# Sequence changes in a nanobody against a cyclic nucleotide-binding domain

The target is the cyclic nucleotide-binding domain-containing protein from Bdellovibrionales.

Target sequence: MYSLIKKQANDVVLTEGTLEPYIYIIKSGTLNAIKSHGRQTQVIAQLNPGDFVGEMAHLGSVKAHSASIVAAVDSELIQIDADKIFDVLAQNPIWLKALLKNLVKKIEVANNKQHPKFN

Starting binder, a nanobody numbered sequentially along its chain: QVQLVESGGGLAQAGGSLRLSCAASGRTLSAVATAWFRQPPGKEREFVAAGMWYNGKTYYADSVKGRFTISRDNAKNTVYLQMNSLKPEDTAVYYCAALNGGYVDDPEDYDYWGQGTQVTVSS

Co-folded model of the target and the binder:
Amino acid sequence: MYSLIKKQANDVVLTEGTLEPYIYIIKSGTLNAIKSHGRQTQVIAQLNPGDFVGEMAHLGSVKAHSASIVAAVDSELIQIDADKIFDVLAQNPIWLKALLKNLVKKIEVANNKQHPKFN
Amino acid sequence: QVQLVESGGGLAQAGGSLRLSCAASGRTLSAVATAWFRQPPGKEREFVAAGMWYNGKTYYADSVKGRFTISRDNAKNTVYLQMNSLKPEDTAVYYCAALNGGYVDDPEDYDYWGQGTQVTVSS
Repeated sequence: MYSLIKKQANDVVLTEGTLEPYIYIIKSGTLNAIKSHGRQTQVIAQLNPGDFVGEMAHLGSVKAHSASIVAAVDSELIQIDADKIFDVLAQNPIWLKALLKNLVKKIEVANNKQHPKFN
Repeated sequence: QVQLVESGGGLAQAGGSLRLSCAASGRTLSAVATAWFRQPPGKEREFVAAGMWYNGKTYYADSVKGRFTISRDNAKNTVYLQMNSLKPEDTAVYYCAALNGGYVDDPEDYDYWGQGTQVTVSS
């Protein structure tokens, strides 16, 4: 079961370094991905309607969100229990999960090339 | 396009308290950090306090640590500076600023600034 969640501008959706049981899809509005190190902080990506949020921590190699996700404007999100996604993957051929994990790994490699200072 | 407005400045006695407010008017895009800076008479602008609200971290200049507290009310889109145990050395124009990227204590990295509010602390 999924839920519709409303966020106001500046509301935190996900916190860097944590892992929550949810993945989100942006229905409307925009979100910013933000990283920090010490006193330095930076927006590293903007996320738009149709984008997934939080999936990388659940599907990728690092079991924690690599960035904080904050609503840039009033936004609506579809909240999905991450366990439902894994239930669906378990009901499908094993190659589907392998394909998704491979794509996530390729994205992780690409992101590290763009933001080496935050490694 | 600058949408930050400070208030709450004024006169205080040494040892007293003031609370400064910084309100964003209109629709303001999310800033990754907000801060207070101050400019004492005849001196350069100096860092006071900052918040990275999305991760809950706050930072203070050594001169105000333990006496000043920065906070935010996201529903009101307002940042506060609670100033306790005021000293004459706290006399300055206080500026609110918002940052989209960089170091939270470097005024050169801030994109948006308020017009300032005067705080005067008498002995």

Both the structures and the outcomes described here are computed predictions; no binding was measured in an assay.

1. In simulations of the complex with the target, the Leu29Lys, Gly102Leu, Tyr103Ile variant binds far less favorably than the running best, here the starting design. Leu29, in CDR1, has no steady contact with the target. The other two residues sit in CDR3: Gly102 shares a backbone-to-backbone hydrogen bond with target Thr41, and Tyr103 lies against Arg39 and Gln40 of the target and hydrogen-bonds to Gln40. With the three changes, the model no longer places the binder reliably, so no new contacts can be read. One likely factor is that isoleucine cannot replace tyrosine's side-chain hydrogen bond, though the three changes are not separated. The starting design is retained.

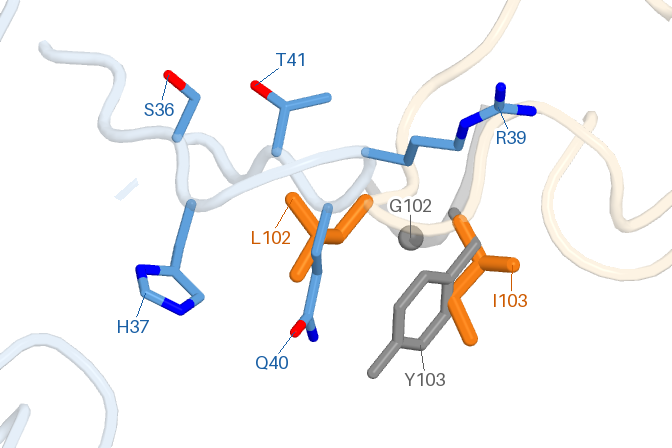
Close-up of Gly102Leu and Tyr103Ile laid onto the earlier design's pose, with the old side chains in gray, the new ones in orange and target residues, including Arg39, Gln40 and Thr41, in blue. Dashes in these pictures mark polar contacts in a single prediction; the text goes by what most predictions agree on, which may be fewer bonds.

2. Ser30Lys, Tyr59Arg and Asp105Asn, compared with the running best, are predicted to reduce affinity for the target by a large margin. In the running best, Ser30 of CDR1 rests against target Ala72. Tyr59 of CDR2 hydrogen-bonds to the backbone of target Gly38 and lies against Arg39, while Asp105 of CDR3 forms a salt bridge with that same arginine. The variant has no dependable predicted pose. A plausible reason is charge: Asp105Asn removes the negative partner of Arg39, and Tyr59Arg adds a positive charge nearby. The starting design is again retained.

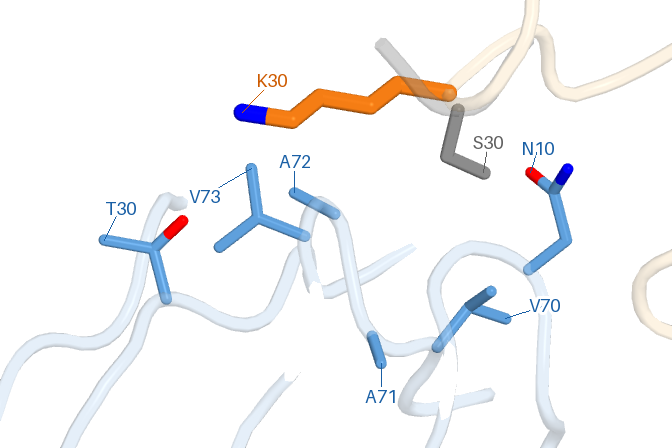
Close-up of Ser30Lys laid onto the earlier design's pose, with target residues including Asn10, Val70, Ala71 and Ala72.

3. Once the Tyr54Gly, Gly101Tyr, Gly102Tyr variant is considered, binding of the binder to the target is expected to decrease greatly relative to the running best. Tyr54, in CDR2, lies against target Ile34, Ser68 and Val70 and hydrogen-bonds to Thr41. In CDR3, Gly101 only grazes Thr41 and Gln42, and Gly102 holds its backbone bond to Thr41. None of these contacts can be confirmed in the variant, whose placement is unreliable. Glycine at 54 has no side chain to fill the space tyrosine occupied, which may contribute, but two bulky additions in CDR3 arrive with it. The running best is unchanged.

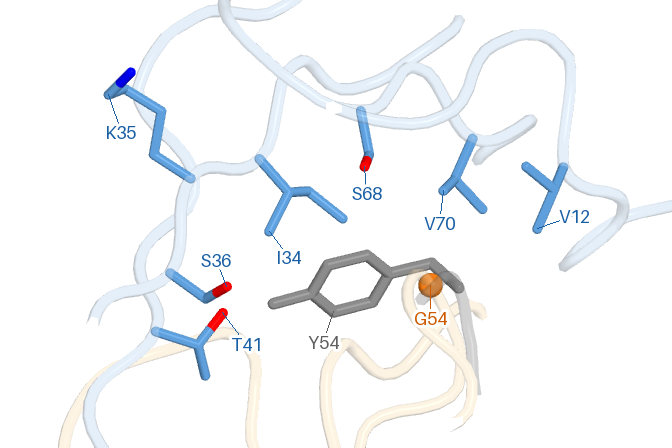
Close-up of Tyr54Gly laid onto the earlier design's pose, with target residues including Ile34, Thr41, Ser68 and Val70.

4. Tyr54His — predicted call: better. This single change in CDR2 replaces a large aromatic side chain with a smaller, more polar one. Tyr54 touches target Ile34, Ser68 and Val70 and hydrogen-bonds to Thr41. His54 keeps its contact with Ile34 and Ser68, gives up those with Val70 and Thr41, and hydrogen-bonds to both Ser36 and Ser68. The likely gain is a better polar match to the two serines. His54 is carried forward in the new running best.

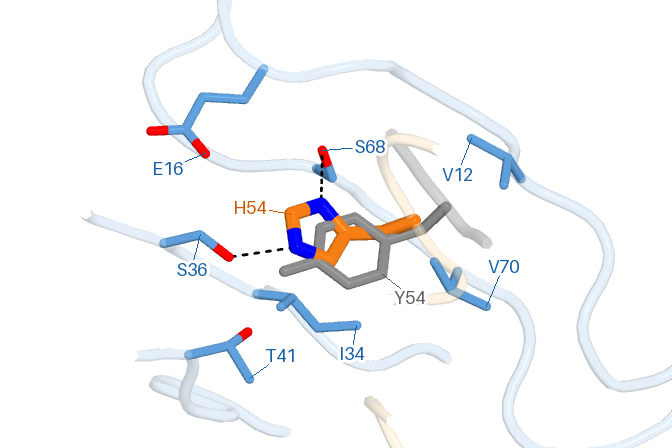
Close-up of Tyr54His, with target residues including Ile34, Ser36, Thr41 and Ser68.

5. Ala33His leaves the predicted hold of the binder on the target, versus the running best, much looser. Ala33 is in CDR1 and makes only slight contact with target Thr41. With histidine there, the model finds no pose it can support. Since this is the only change, the predicted loss belongs to it; a plausible reading is that the site has little room for a larger, polar side chain. Ala33 stays.

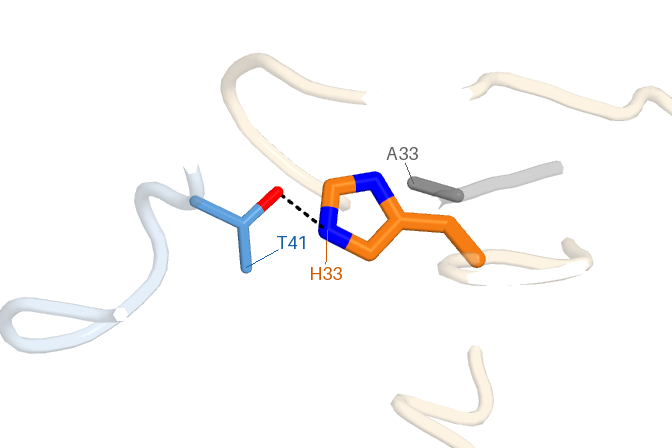
Close-up of Ala33His beside target residue Thr41.

6. In simulations of the complex with the target, the Trp53Asn, Tyr59Ala, Asp105Gln variant binds far less favorably than the running best. Trp53, in CDR2, just reaches target Val12. Tyr59, also in CDR2, contacts Arg39 and hydrogen-bonds to the backbone of Gly38, and Asp105 in CDR3 pairs with Arg39 through a salt bridge. The altered binder has no trustworthy placement. Glutamine is polar but uncharged, so it cannot restore that salt bridge; this probably matters, although the loss of two aromatic side chains is mixed in. The running best is kept.

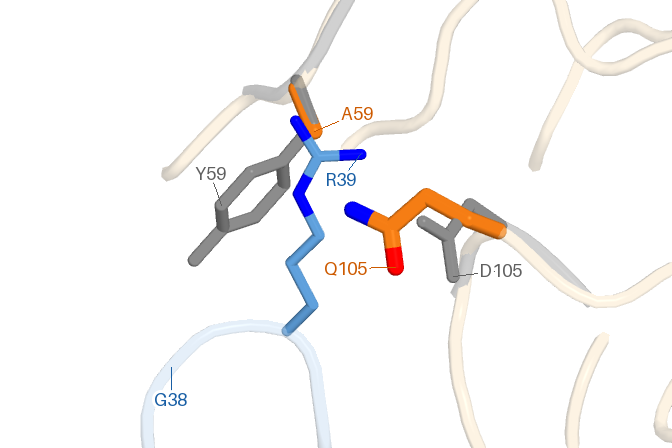
Close-up of Tyr59Ala and Asp105Gln laid onto the earlier design's pose, with target residues Gly38 and Arg39.

7. Leu29Trp, Tyr59Ile and Gly101Pro, compared with the running best, are predicted to reduce affinity for the target severely. Leu29 in CDR1 lightly touches target Asn10, Tyr59 in CDR2 engages Gly38 and Arg39, and Gly101 in CDR3 brushes Thr41 and Gln42. No reliable arrangement of the complex emerges from the variant. Isoleucine lacks the polar group that lets Tyr59 hydrogen-bond to Gly38, a possible part of the loss, but the set does not show which change is decisive. None is carried forward.

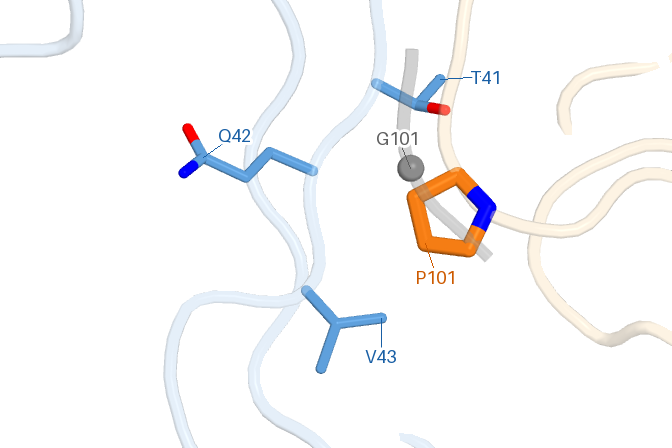
Close-up of Gly101Pro, with target residues Thr41, Gln42 and Val43.

8. Once the Gly101Asp, Gly102Val, Asp105Ala variant is considered, binding of the binder to the target is expected to decrease markedly, falling far below the running best. All three positions are in CDR3. Gly101 makes marginal contact with target Thr41 and Gln42, Gly102 bonds backbone to backbone with Thr41, and Asp105 holds Arg39 by a salt bridge. The variant's pose cannot be trusted. Alanine removes the charge that pairs with Arg39, a likely contributor, while the two glycine replacements remain possible causes as well. The running best stands.

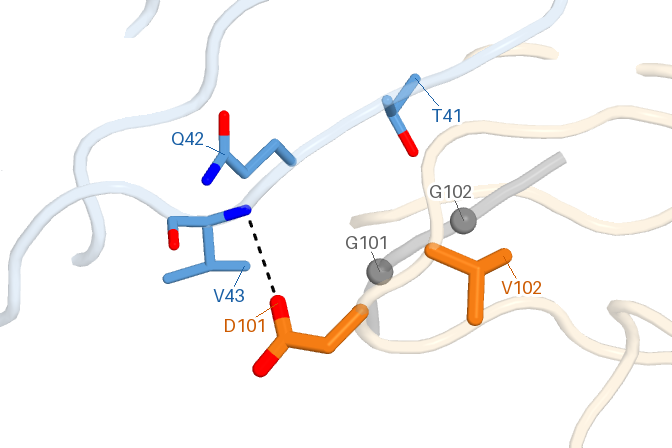
Close-up of Gly101Asp and Gly102Val, with target residues Thr41, Gln42 and Val43.

9. Met52Tyr, His54Tyr and Leu99Ala — predicted call: far worse. In CDR2, Met52 rests on target Arg39 and Thr41, while His54 touches Ile34 and Ser68 and hydrogen-bonds to Ser36 and Ser68. Leu99, in CDR3, has a minor contact with Thr41. The model cannot settle on a placement for the variant. His54Tyr restores the starting residue, which was predicted to be less favorable than histidine, but that earlier difference was not described as large. The other two changes therefore probably carry much of the loss. His54 remains in the running best.

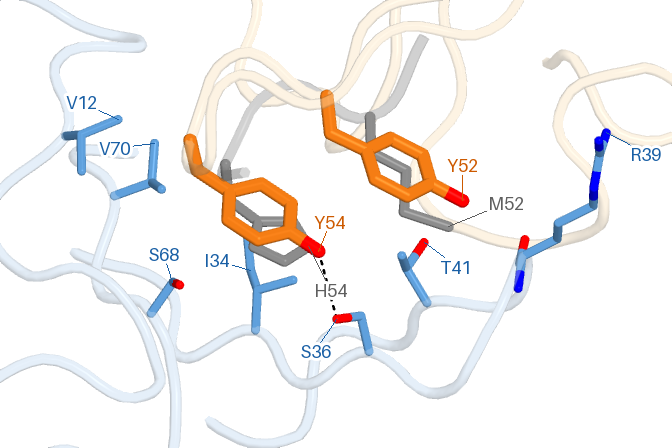
Close-up of Met52Tyr and His54Tyr, with target residues including Ile34, Ser36, Arg39, Thr41 and Ser68.

10. Met52Tyr leaves the predicted hold of the binder on the target, versus the running best, far looser. Met52, in CDR2, lies against target Arg39 and Thr41. With tyrosine in its place, no credible pose is found. As a lone change, it shows that tyrosine at 52 is enough for a large predicted loss. The contacts do not say why; the greater bulk of tyrosine is one possibility. Met52 is retained.

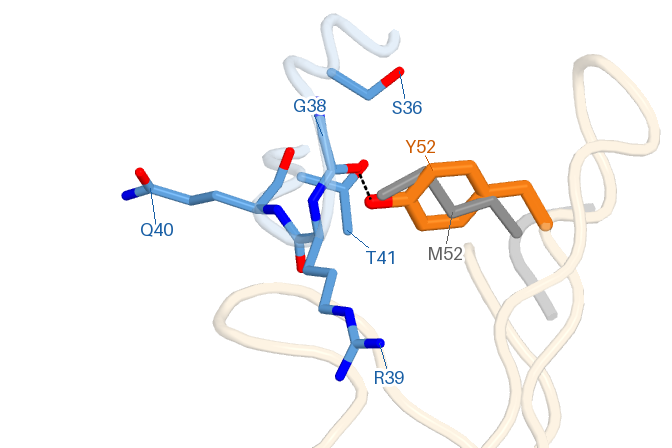
Close-up of Met52Tyr, with target residues including Ser36, Arg39, Gln40 and Thr41.

11. In simulations of the complex with the target, the Ser30Gly, Trp53Arg, Asn100Ala variant binds far less favorably than the running best. Ser30 in CDR1 contacts target Ala72, Trp53 in CDR2 just meets Val12, and Asn100 in CDR3 shares a backbone-to-backbone hydrogen bond with Val43. The predicted complex is too uncertain to show what replaces these contacts. Trp53Arg exchanges a large aromatic group for a charged one beside a hydrophobic valine, which may be unfavorable, but the three effects cannot be divided. The running best is unaltered.

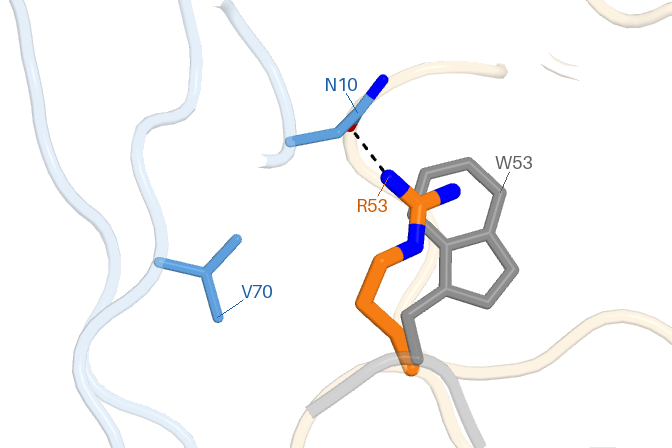
Close-up of Trp53Arg, with target residues Asn10 and Val70.

12. Met52Ala, compared with the running best, is predicted to preserve affinity for the target. Met52 touches target Arg39 and Thr41 from CDR2; the smaller Ala52 retains only a faint contact with Thr41. Elsewhere, the backbones of His54 and Asn74 gain hydrogen bonds to Ser68 and Gln8, while Asn100 loses its backbone bond with Val43 and Tyr103 its hydrogen bond to Gln40. These gains and losses may roughly offset one another. The change is not carried forward, so Met52 remains.

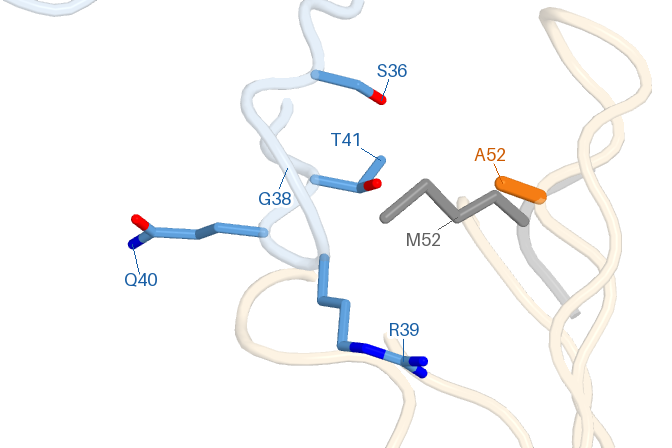
Close-up of Met52Ala, with target residues including Ser36, Arg39, Gln40 and Thr41.

13. Once the Leu29Tyr, Ser30Phe, Tyr59Trp variant is considered, binding of the binder to the target is expected to increase relative to the running best. In CDR1, the backbone of Tyr29 now hydrogen-bonds to target Asn10, where Leu29 had only a light touch. Ser30 meets Ala72 alone, whereas Phe30 covers Asn32, Val70, Ala71 and Ala72. In CDR2, Trp59 keeps the contact with Arg39 but loses Tyr59's hydrogen bond to the Gly38 backbone. Phe30's larger hydrophobic surface is a likely help, though the changes are not tested singly. All three are carried forward.

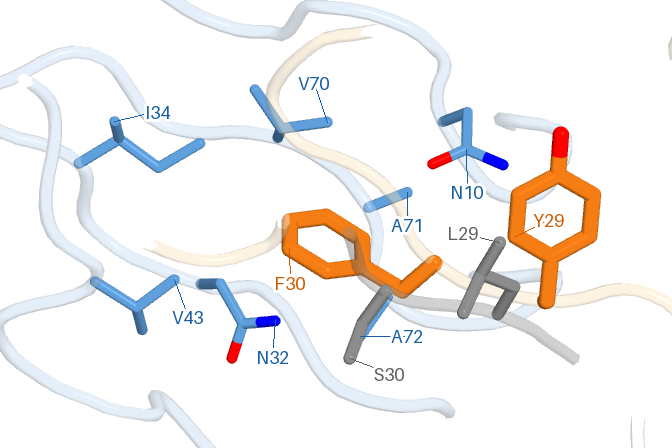
Close-up of Leu29Tyr and Ser30Phe, with target residues including Asn10, Asn32, Val70, Ala71 and Ala72.

14. Phe30Tyr, Val32Thr and Gly101Arg — predicted call: far worse. In CDR1, Phe30 covers target Asn32, Val70, Ala71 and Ala72, while Tyr30 shifts to Ile34, Val43 and Val70. Thr32 keeps Val32's contacts with Ile34 and Thr41 and adds Val43. In CDR3, Gly101 scarcely meets Thr41 and Gln42, whereas Arg101 lies against Gln42 and comes near Lys117. The backbone hydrogen bonds from Tyr29 and Ala31 to Asn10, and from His54 to Thr15, disappear. Like charges at Arg101 and Lys117 may contribute, but no single change can be blamed. Phe30, Val32 and Gly101 stay.

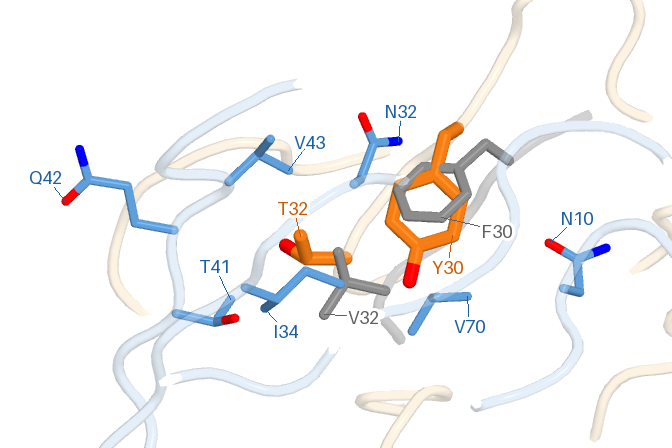
Close-up of Phe30Tyr and Val32Thr, with target residues including Asn32, Ile34, Thr41, Val43 and Val70.

15. Tyr29Leu, Ala31Tyr and Asp106Asn leave the predicted hold of the binder on the target, versus the running best, tighter. In CDR1, Leu29 restores the starting residue and keeps the backbone hydrogen bond to target Asn10. Tyr31 also keeps Ala31's backbone bond to Asn10 and adds side-chain contact with it. Phe30 now reaches Val43 as well. Residue 106, in CDR3, has no steady target contact before or after, so its part is unexplained. The larger surface of Tyr31 is a plausible source of the gain, though not an isolated one. All three changes are carried forward.

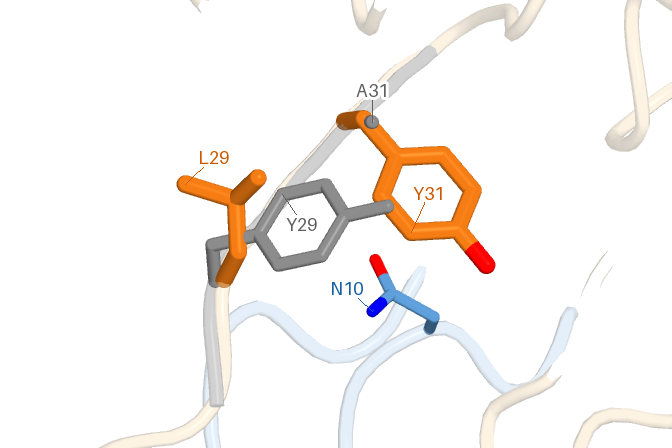
Close-up of Tyr29Leu and Ala31Tyr beside target residue Asn10.

The overall best design is this latest variant. Relative to the start, it carries Ser30Phe, Ala31Tyr, Tyr54His, Tyr59Trp and Asp106Asn, and it is predicted to bind far more favorably, with a confidently modelled interface.

Final design: QVQLVESGGGLAQAGGSLRLSCAASGRTLFYVATAWFRQPPGKEREFVAAGMWHNGKTWYADSVKGRFTISRDNAKNTVYLQMNSLKPEDTAVYYCAALNGGYVDNPEDYDYWGQGTQVTVSS

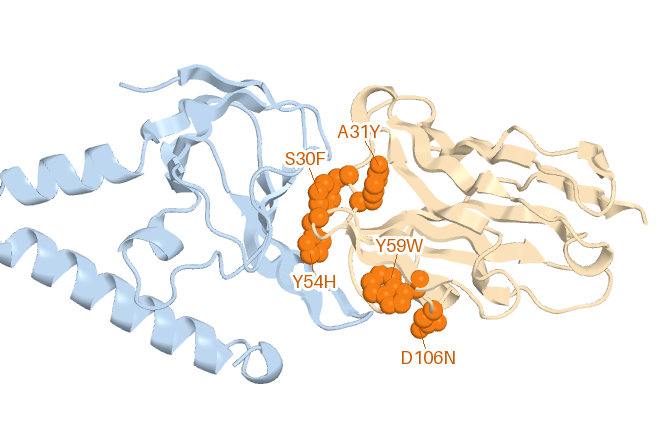
The whole final complex, with the target in pale blue, the binder in pale orange and the side chains that differ from the start shown as orange spheres.

For this target, the predictions favor a hydrophobic CDR1 contact, a polar contact from CDR2 and a negative charge in CDR3. At position 30, phenylalanine covers target Asn32, Val43, Val70, Ala71 and Ala72; lysine, glycine and tyrosine there appear only in combinations predicted to be far worse. Tyr31 adds contact with Asn10, and Val32 rests against Ile34 and Thr41. At position 33, the small alanine is favored over histidine, a comparison made on its own.

In CDR2, His54 suits Ser36 and Ser68, and its advantage over tyrosine is also isolated. Position 52 tolerates methionine or alanine, but tyrosine is best avoided. An aromatic residue at 59 seems preferable beside Arg39: tryptophan belongs to an improved combination, while arginine, alanine and isoleucine occur only in poor ones.

In CDR3, Asp105 supplies the charge that pairs with Arg39, and Tyr103 contacts Arg39 and Gln40. Every replacement of Asp105, and the one replacement of Tyr103, came within a far worse combination, so keeping both is prudent rather than proven. The same caution applies to Gly101 and Gly102, the latter bonded through its backbone to Thr41. The framework residues Arg72 and Asn74, never varied here, also hold the target loop around Asn10 and merit keeping.